# A minibinder against a protein arginine phosphatase

The target is a low molecular weight protein arginine phosphatase from Chryseomicrobium: MNILFVCTGNTCRSPMAAAIWRELEGVEIQSAGVYAIHGADMSYHAKQALAEKGVDASHASQPVTADLLDWADVVLTMTTSHKHALLHAYPENRDKVHTYSEFADPENAFEIADPFGGNLQDYQFTLYQLEQLQQKALHRLHLHNDKN

The starting design is a 73-residue minibinder: GREELDRMLARVGDEMLARLRRGERVFDVQLEGMQAIQRQATPEDWRLLHEEYGSYDAFVEAFNAELLRRLAQ

Structure prediction before any mutation:
């Protein structure tokens, strides 16, 4: 299963989501940004939060492209604004694009807040949200984290 | 400073608007405009933007909404 995580700049939220999902077997993971440059590293506090959990933070930013959307089986955005931007630009992909929270928990969907410009605690909270959504998404996909 | 940030944002916005009026695709113009801001903005510029908008997402939404409002005029 090919999963694409999407945020704005692909330096905070979507690369952290991708990092924790890459530890799983049976999935192929990429991340991108609606308005990302190529080749930017993950933000410093995102790397710190992942390092505290022993998770590899290797990353280079990229914008969303038609090729990435074709590669993906599922596209998970951090916010409804990301989702709407993708659907406006790539309307043929509407059936595979969801917000991450609505995909994981459709009855209690929420916007994953942008931690950019914040402190380490803001990134730790965001990472916590991404992990909670991961557990719910794995349950719905009938997938298990063998490294628990 | 703030004056230099405002001049940069105005320059990028005016260029984006001209491209949209020539019929370039909205998503491509928005992407390339945001990329231009990201390459030019200093850490102080990001601090000022964060003070005003509260987040990068909020800034991006406001900037693009204003751009599209100008296009509709």
């Amino acid at each position: 299963m090919n999963i694409l995580f999407v945020c704005t700049g692909n330096t905070c939220r979507s690369p952290m989501a991708a990092a924790i999902w890459r530890e799983l077997e049976g999935v192929e993971i990429q991340s991108a940004g609606v308005y990302a440059i190529h080749g930017a590293d993950m933000s410093y506090h995102a790397k710190q939060a992942l390092a505290e959990k022993g998770v590899d933070a290797s990353h280079a930013s990229q914008p969303v492209t038609a090729d990435l959307l074709d590669w993906a089986d599922v596209v998970l955005t951090m916010t409804t604004s990301h989702k709407h931007a993708l659907l406006h630009a790539y309307p043929e992909n509407r059936d595979k694009v969801h917000t991450y929270s609505e995909f994981a928990d459709p009855e209690n969907a929420f916007e994953i807040a942008d931690p950019f410009g914040g402190n380490l605690q803001d990134y730790q909270f965001t990472l916590y949200q991404l992990e909670q959504l991961q557990q719910k998404a794995l349950h719905r996909l009938h997938l298990h984290n063998d490294k628990n | 400073g703030r004056e230099e940030l405002d001049r940069m944002l105005a320059r990028v916005g005016d260029e984006m608007l001209a491209r949209l009026r020539r019929g370039e695709r909205v998503f491509d113009v928005q992407l390339e405009g945001m990329q231009a801001i990201q390459r030019q903005a200093t850490p102080e510029d990001w601090r000022l933007l964060h003070e005003e908008y509260g987040s990068y997402d909020a800034f991006v939404e406001a900037f693009n909404a204003e751009l599209l409002r100008r296009l509709a005029q």

The site is made mostly of target loops, which supply T8 and G9, the stretch from V34 to I37, P63 and V64, and D114 with F116 and G117. Target helices add R13, H82 and A89. The binder faces this surface with its second, third and fourth helices and nearby loops.

Every complex here is modeled, and every binding outcome is a prediction drawn from those models, with nothing measured. Substitutions are always in the binder. Each variant is made from the running best, initially the starting design, and compared with it. Its substitutions carry forward only if it takes that place.

## Around target R13, D114 and F116

Q35Y+D57W ranks far lower than the starting design. Binder Q35, on helix 2, originally hydrogen bonds to the backbone of target A36 and lies against target I37. Binder D57, on helix 4, forms a salt bridge with target R13 and a hydrogen bond to target T8, while its backbone bonds to target D114. With aromatic rings at both positions, the model finds no reliable placement for the binder, and the two effects cannot be separated.

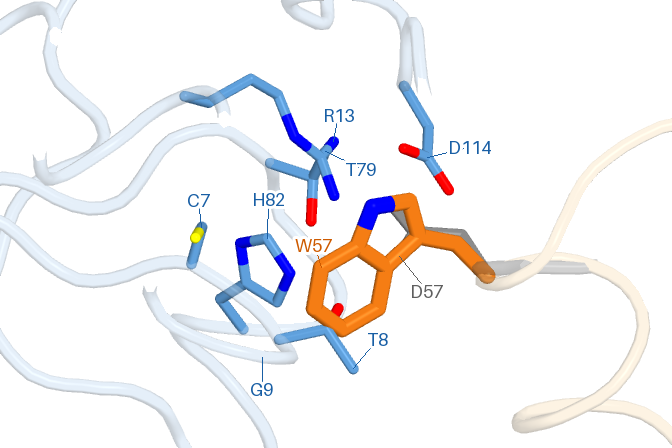
D57W is laid onto the earlier design's pose near target T8, R13 and D114, with the old side chain gray, the new one orange and target residues blue. These views use one predicted model apiece and draw its polar contacts as dashes; the text goes by what most predictions agree on, which may be fewer bonds.

With D57R alone, computed binding drops sharply and the pose is again uncertain. The aspartate sits near the like-charged target D114, so a positive residue might seem attractive. But arginine gives up the salt bridge and brings a longer, positive side chain toward target R13. Pairing with R13 appears to matter more than avoiding D114.

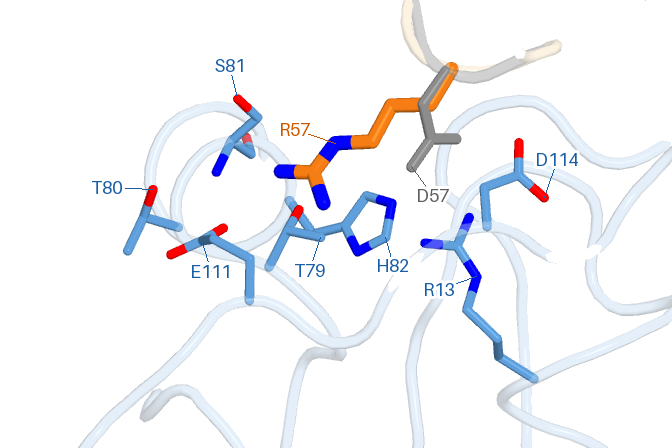
D57R is laid onto the earlier design's pose among target R13, T79, E111 and D114.

W46T ranks lower. Both the tryptophan and the threonine touch target F116 from helix 3, so the contact survives. A small threonine probably covers much less of that ring than a broad indole does.

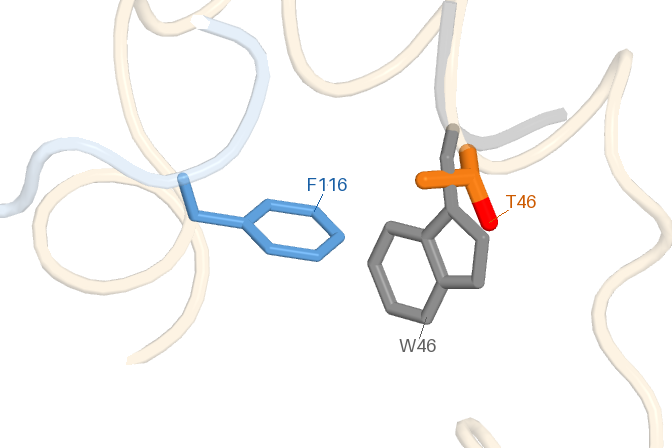
W46T is shown beside target F116.

H50I+D57Y is far less likely to bind, by the model. Binder H50, on helix 3, rests against target G117, and isoleucine exchanges its flat polar ring for a branched hydrocarbon. Tyrosine removes the charge that pairs with target R13. No dependable pose emerges, so the isoleucine's own effect is unknown.

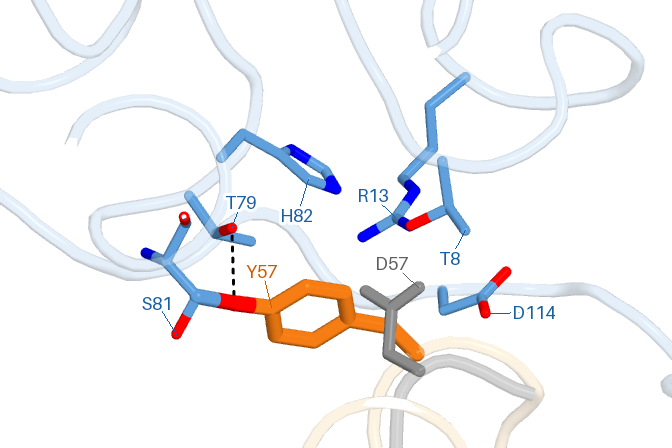
D57Y is shown with target T8, R13, H82 and D114.

## Target Y35 and the flanking contacts

Q30V+Y56N sends computed binding far down. In the starting design, binder Q30 on helix 2 touches and hydrogen bonds to target Y35, while binder Y56 on helix 4 packs against target T8 and F116. Valine cannot make that side-chain bond, and asparagine has no ring to pack with. Either loss could contribute to the unresolved pose.

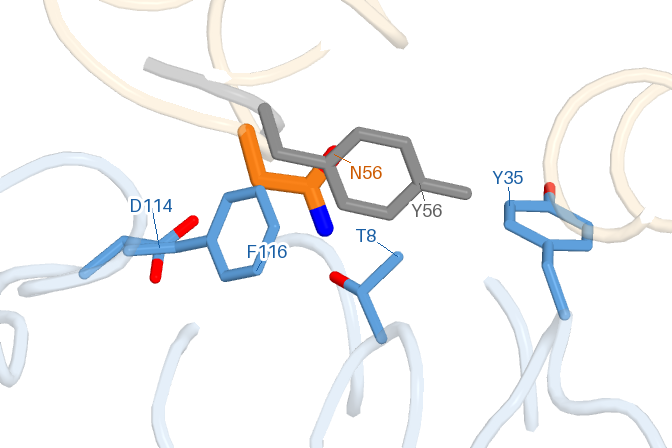
Y56N is shown with target T8, Y35, D114 and F116.

M34E+S55H also ranks far lower, with no trustworthy pose. Binder M34, on helix 2, lies against target Y35, and binder S55 sits in a loop against target D114. The variant puts a charge at a nonpolar contact and a ring where a small side chain was, and this pair alone cannot tell us which matters.

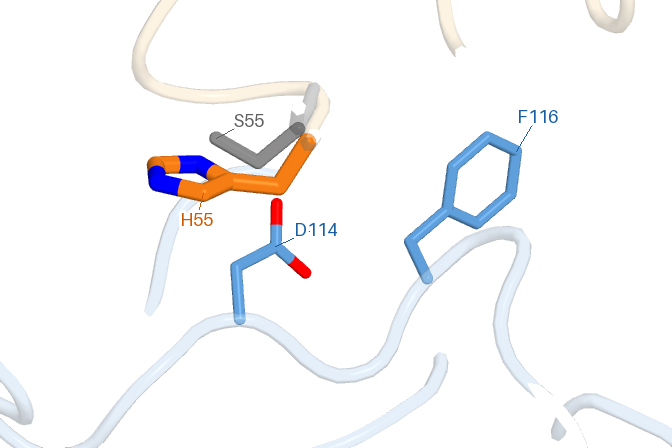
S55H is laid onto the earlier design's pose near target D114 and F116.

R25G makes the design much less likely to bind, by the model. From the loop before helix 2, the arginine lies against target A89 and hydrogen bonds to its backbone. Glycine keeps no stable contact with the target. The long side chain seems to secure this edge of the interface, though glycine may also loosen the loop.

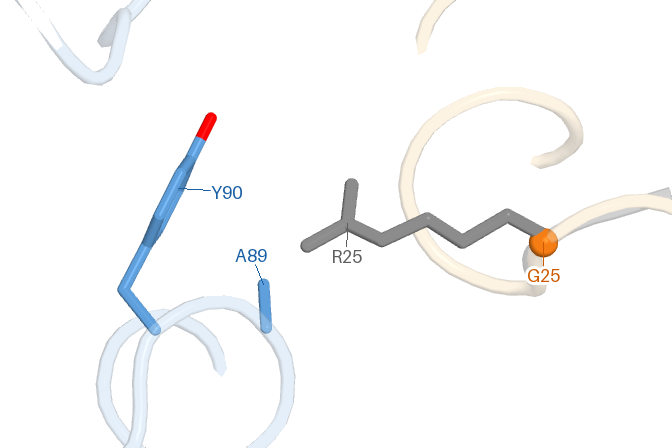
R25G is shown near target A89 and Y90.

Q38Y leaves computed binding about level and is not kept. The glutamine, on helix 2, hydrogen bonds to the backbone of target Y35 and touches target I37. Tyrosine retains only the packing, which suggests that the bond is dispensable or that the larger ring makes up for it.

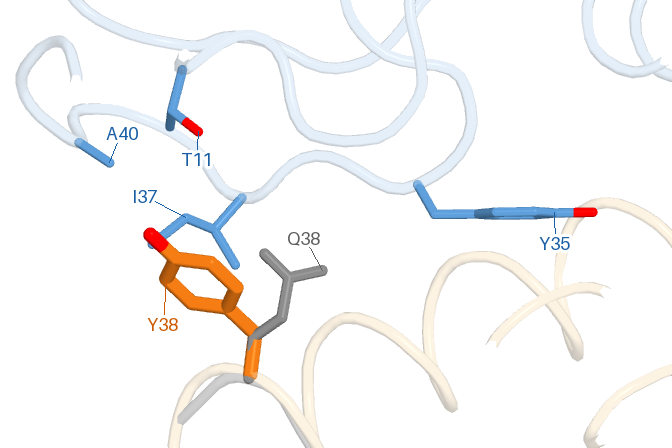
Q38Y is shown with target T11, Y35, I37 and A40.

For E61Y, computed binding goes down. The glutamate on helix 4 hydrogen bonds to target S81, whereas tyrosine makes no lasting target contact. A flexible carboxylate probably meets the serine hydroxyl more readily than a rigid ring can.

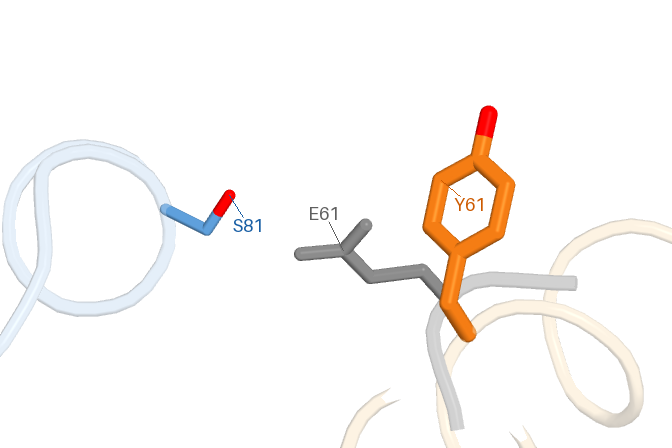
E61Y is shown near target S81.

E61D+N64Y ranks far lower. Aspartate keeps the charge but shortens the reach toward target S81. Binder N64, also on helix 4, only grazes target Y35, and tyrosine adds considerable bulk there. Lost reach and crowding are both plausible, but the pose is too uncertain to decide.

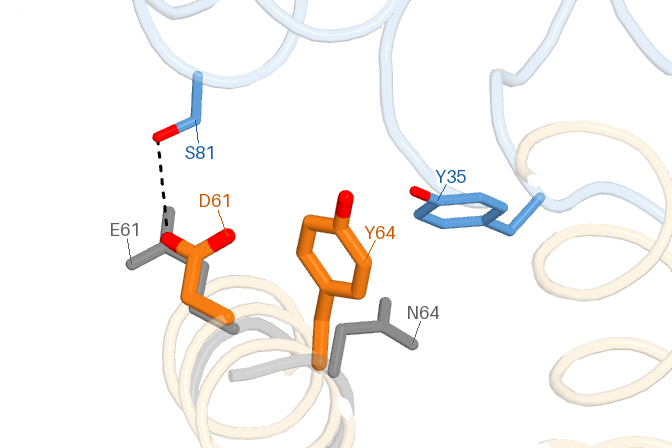
E61D+N64Y is shown with target Y35 and S81.

H50Y+D57S is much less likely to bind, by the model, and has no settled pose. Tyrosine enlarges the ring that meets target G117. Serine is small and can hydrogen bond, but cannot replace the salt bridge to target R13. That fits a need for charge at binder position 57, although the tyrosine may share the responsibility.

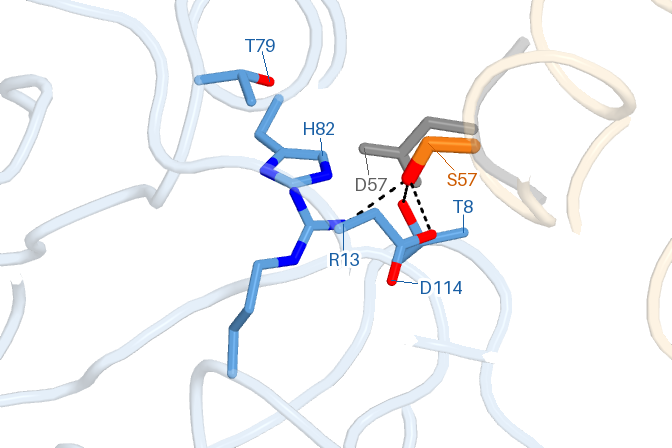
D57S is shown with target T8, R13, H82 and D114.

## Helix 2 along the target's V34–I37 loop

M34E on its own ranks far lower, and the model cannot place the binder with confidence. This substitution is therefore enough to cause a large drop without S55H. Methionine offers target Y35 a flexible nonpolar surface, while a glutamate there would probably have to shed water with no positive partner to compensate.

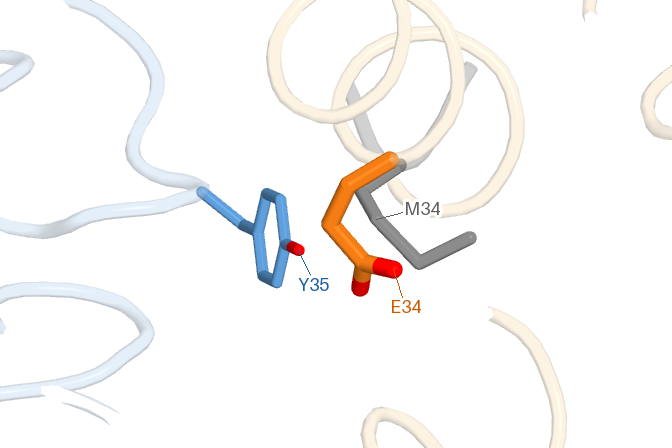
M34E is shown beside target Y35.

Computed binding falls steeply with L31D+V60F. Binder L31, on helix 2, packs against target Y35 and P63, and binder V60 touches the same tyrosine from helix 4. A short, charged side chain and a bulky ring could each disturb this cluster, and no reliable pose is available to distinguish them.

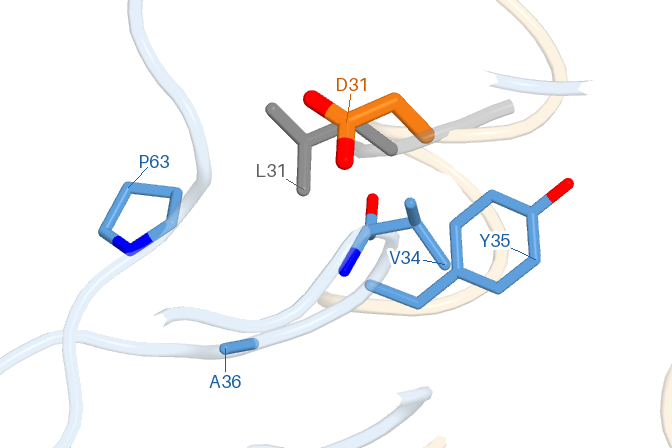
L31D is shown with target V34, Y35, A36 and P63.

L31Q ranks higher and becomes the running best. Glutamine gives up the leucine's contact with target P63, but still packs against target Y35 and now hydrogen bonds to the backbone of target V34 and V64. A neutral amide of this length seems well suited to backbone groups that leucine cannot satisfy. The shorter, charged aspartate may have been unable to do the same. Nearby, binder N64 gains a hydrogen bond to target Y35 as binder Q30 loses its own.

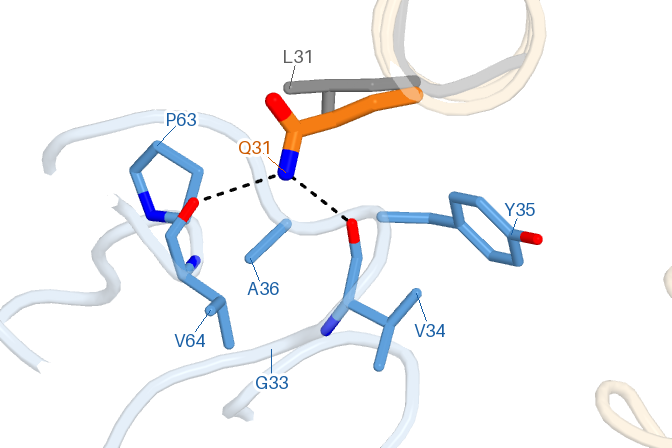
L31Q is shown with target V34, Y35, P63 and V64.

## Helix 4 and the binder's loops

R25E+D57L, built on the design carrying L31Q, ranks far lower and yields no credible pose. Glutamate cannot donate the arginine's hydrogen bond to the backbone of target A89, and leucine has no polar group for target T8 or R13. Both positions have already proved sensitive to single substitutions.

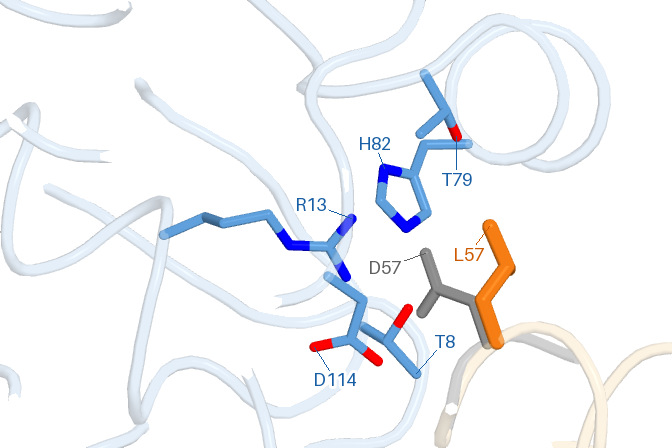
D57L is laid onto the earlier design's pose near target T8, R13 and D114.

D57Y, this time alone, sends computed binding far down and leaves the pose undetermined. In this background it needs no help from H50I to do so. Tyrosine can hydrogen bond, but it is bulky and neutral, so the result again points to a compact acid as the partner for target R13.

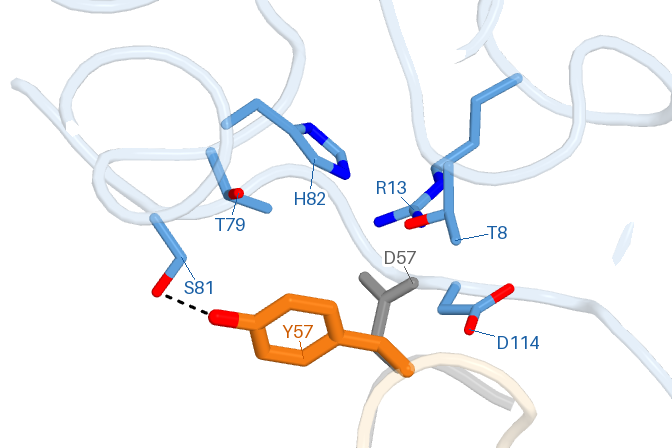
D57Y is shown with target T8, R13, T79 and D114.

Q38L+Y56W is less likely to bind, by the model. Leucine touches target I37, as the glutamine does in the running best. Tryptophan keeps the packing against target T8 and the backbone bond to target D114, but loses the tyrosine's contact with target F116. The larger ring may fit poorly, though a cost from the leucine cannot be excluded.

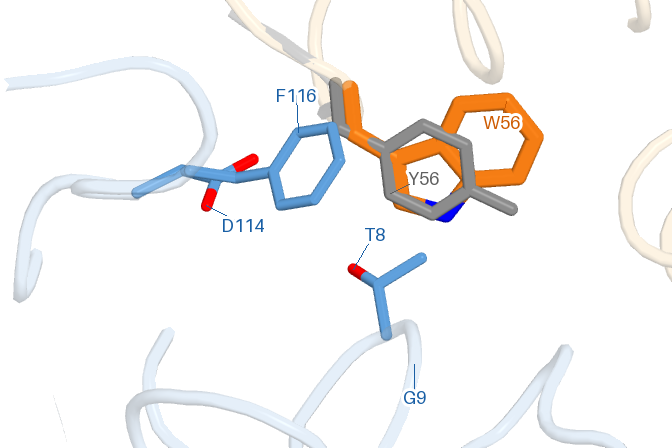
Y56W is shown with target T8, G9, D114 and F116.

With Y56F+N64L, computed binding goes up, and both substitutions join L31Q in the running best. Phenylalanine keeps the tyrosine's contacts with target T8, F116 and D114, so the hydroxyl appears unnecessary. Leucine replaces the asparagine's hydrogen bond to target Y35 with nonpolar packing, while binder Q30 stops touching that ring. Both changes make the interface more hydrophobic, and neither can be credited alone.

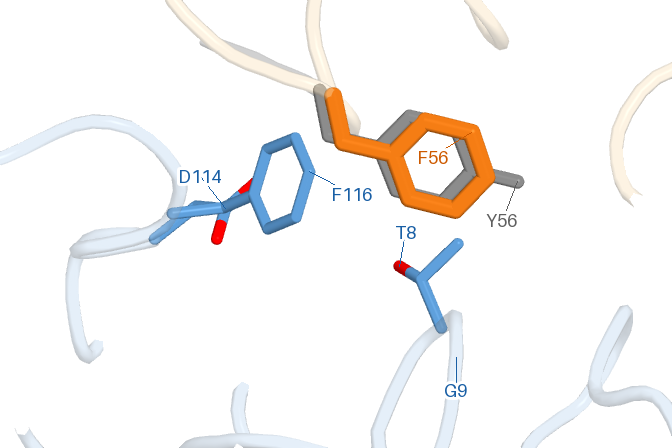
Y56F is shown with target T8, G9, D114 and F116.

R25I+S55E ranks far lower than the new running best. Like glycine before it, isoleucine holds no steady target contact in place of the arginine's bond to target A89. Glutamate still touches target D114, as the serine does, but now sets one negative charge beside another. Binder Q38 also loses contact with target I37. The missing bond and the repulsion may both contribute.

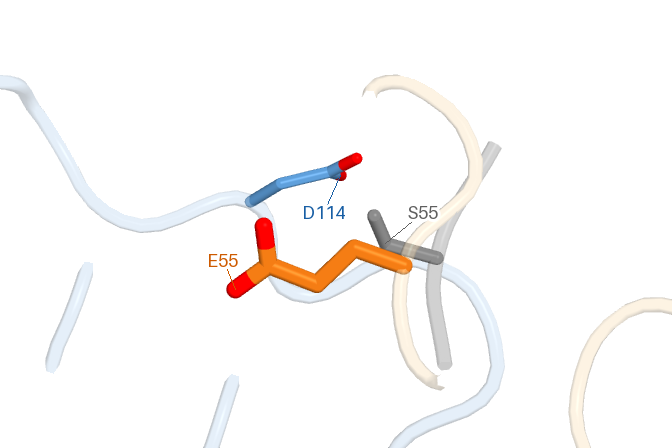
S55E is shown beside target D114.

## The whole interface

The best design overall carries L31Q+Y56F+N64L. It ranks far higher than the start, and its interface is predicted with confidence.

Its sequence is: GREELDRMLARVGDEMLARLRRGERVFDVQQEGMQAIQRQATPEDWRLLHEEYGSFDAFVEAFLAELLRRLAQ

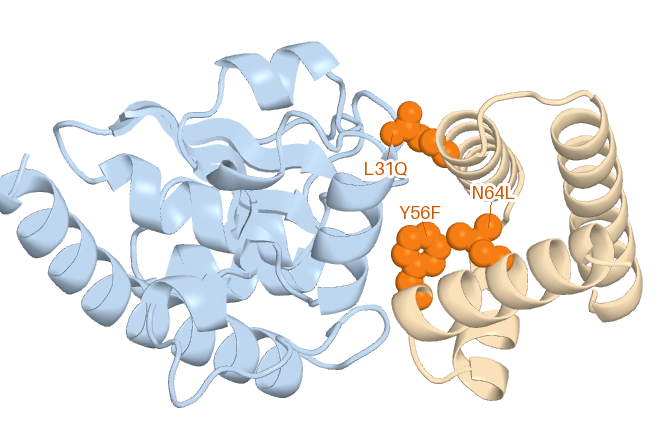
The whole final complex is shown with the target pale blue, the binder pale orange and the side chains that differ from the start as orange spheres.

The predictions favor a compact acid at binder position 57, paired with target R13 and T8. Every variant that replaces this aspartate ranks far lower. They also favor arginine at binder position 25, reaching the backbone of target A89, and glutamate at 61, whose partner in the starting design is target S81.

Around target Y35, the model prefers nonpolar side chains, with methionine at binder position 34, valine at 60 and leucine at 64, the last two tested only in paired substitutions. Beside them, glutamine at 31 bonds to the target's backbone. Target F116 is best served by tryptophan at binder position 46 and a six-membered aromatic ring at 56, while position 38 accepts either glutamine or tyrosine.

The predictions argue against a positive or bulky residue at binder position 57, an acid at 34, a small side chain at 46 and the loss of arginine at 25. Less certainly, they also disfavor an acid at 55, next to target D114.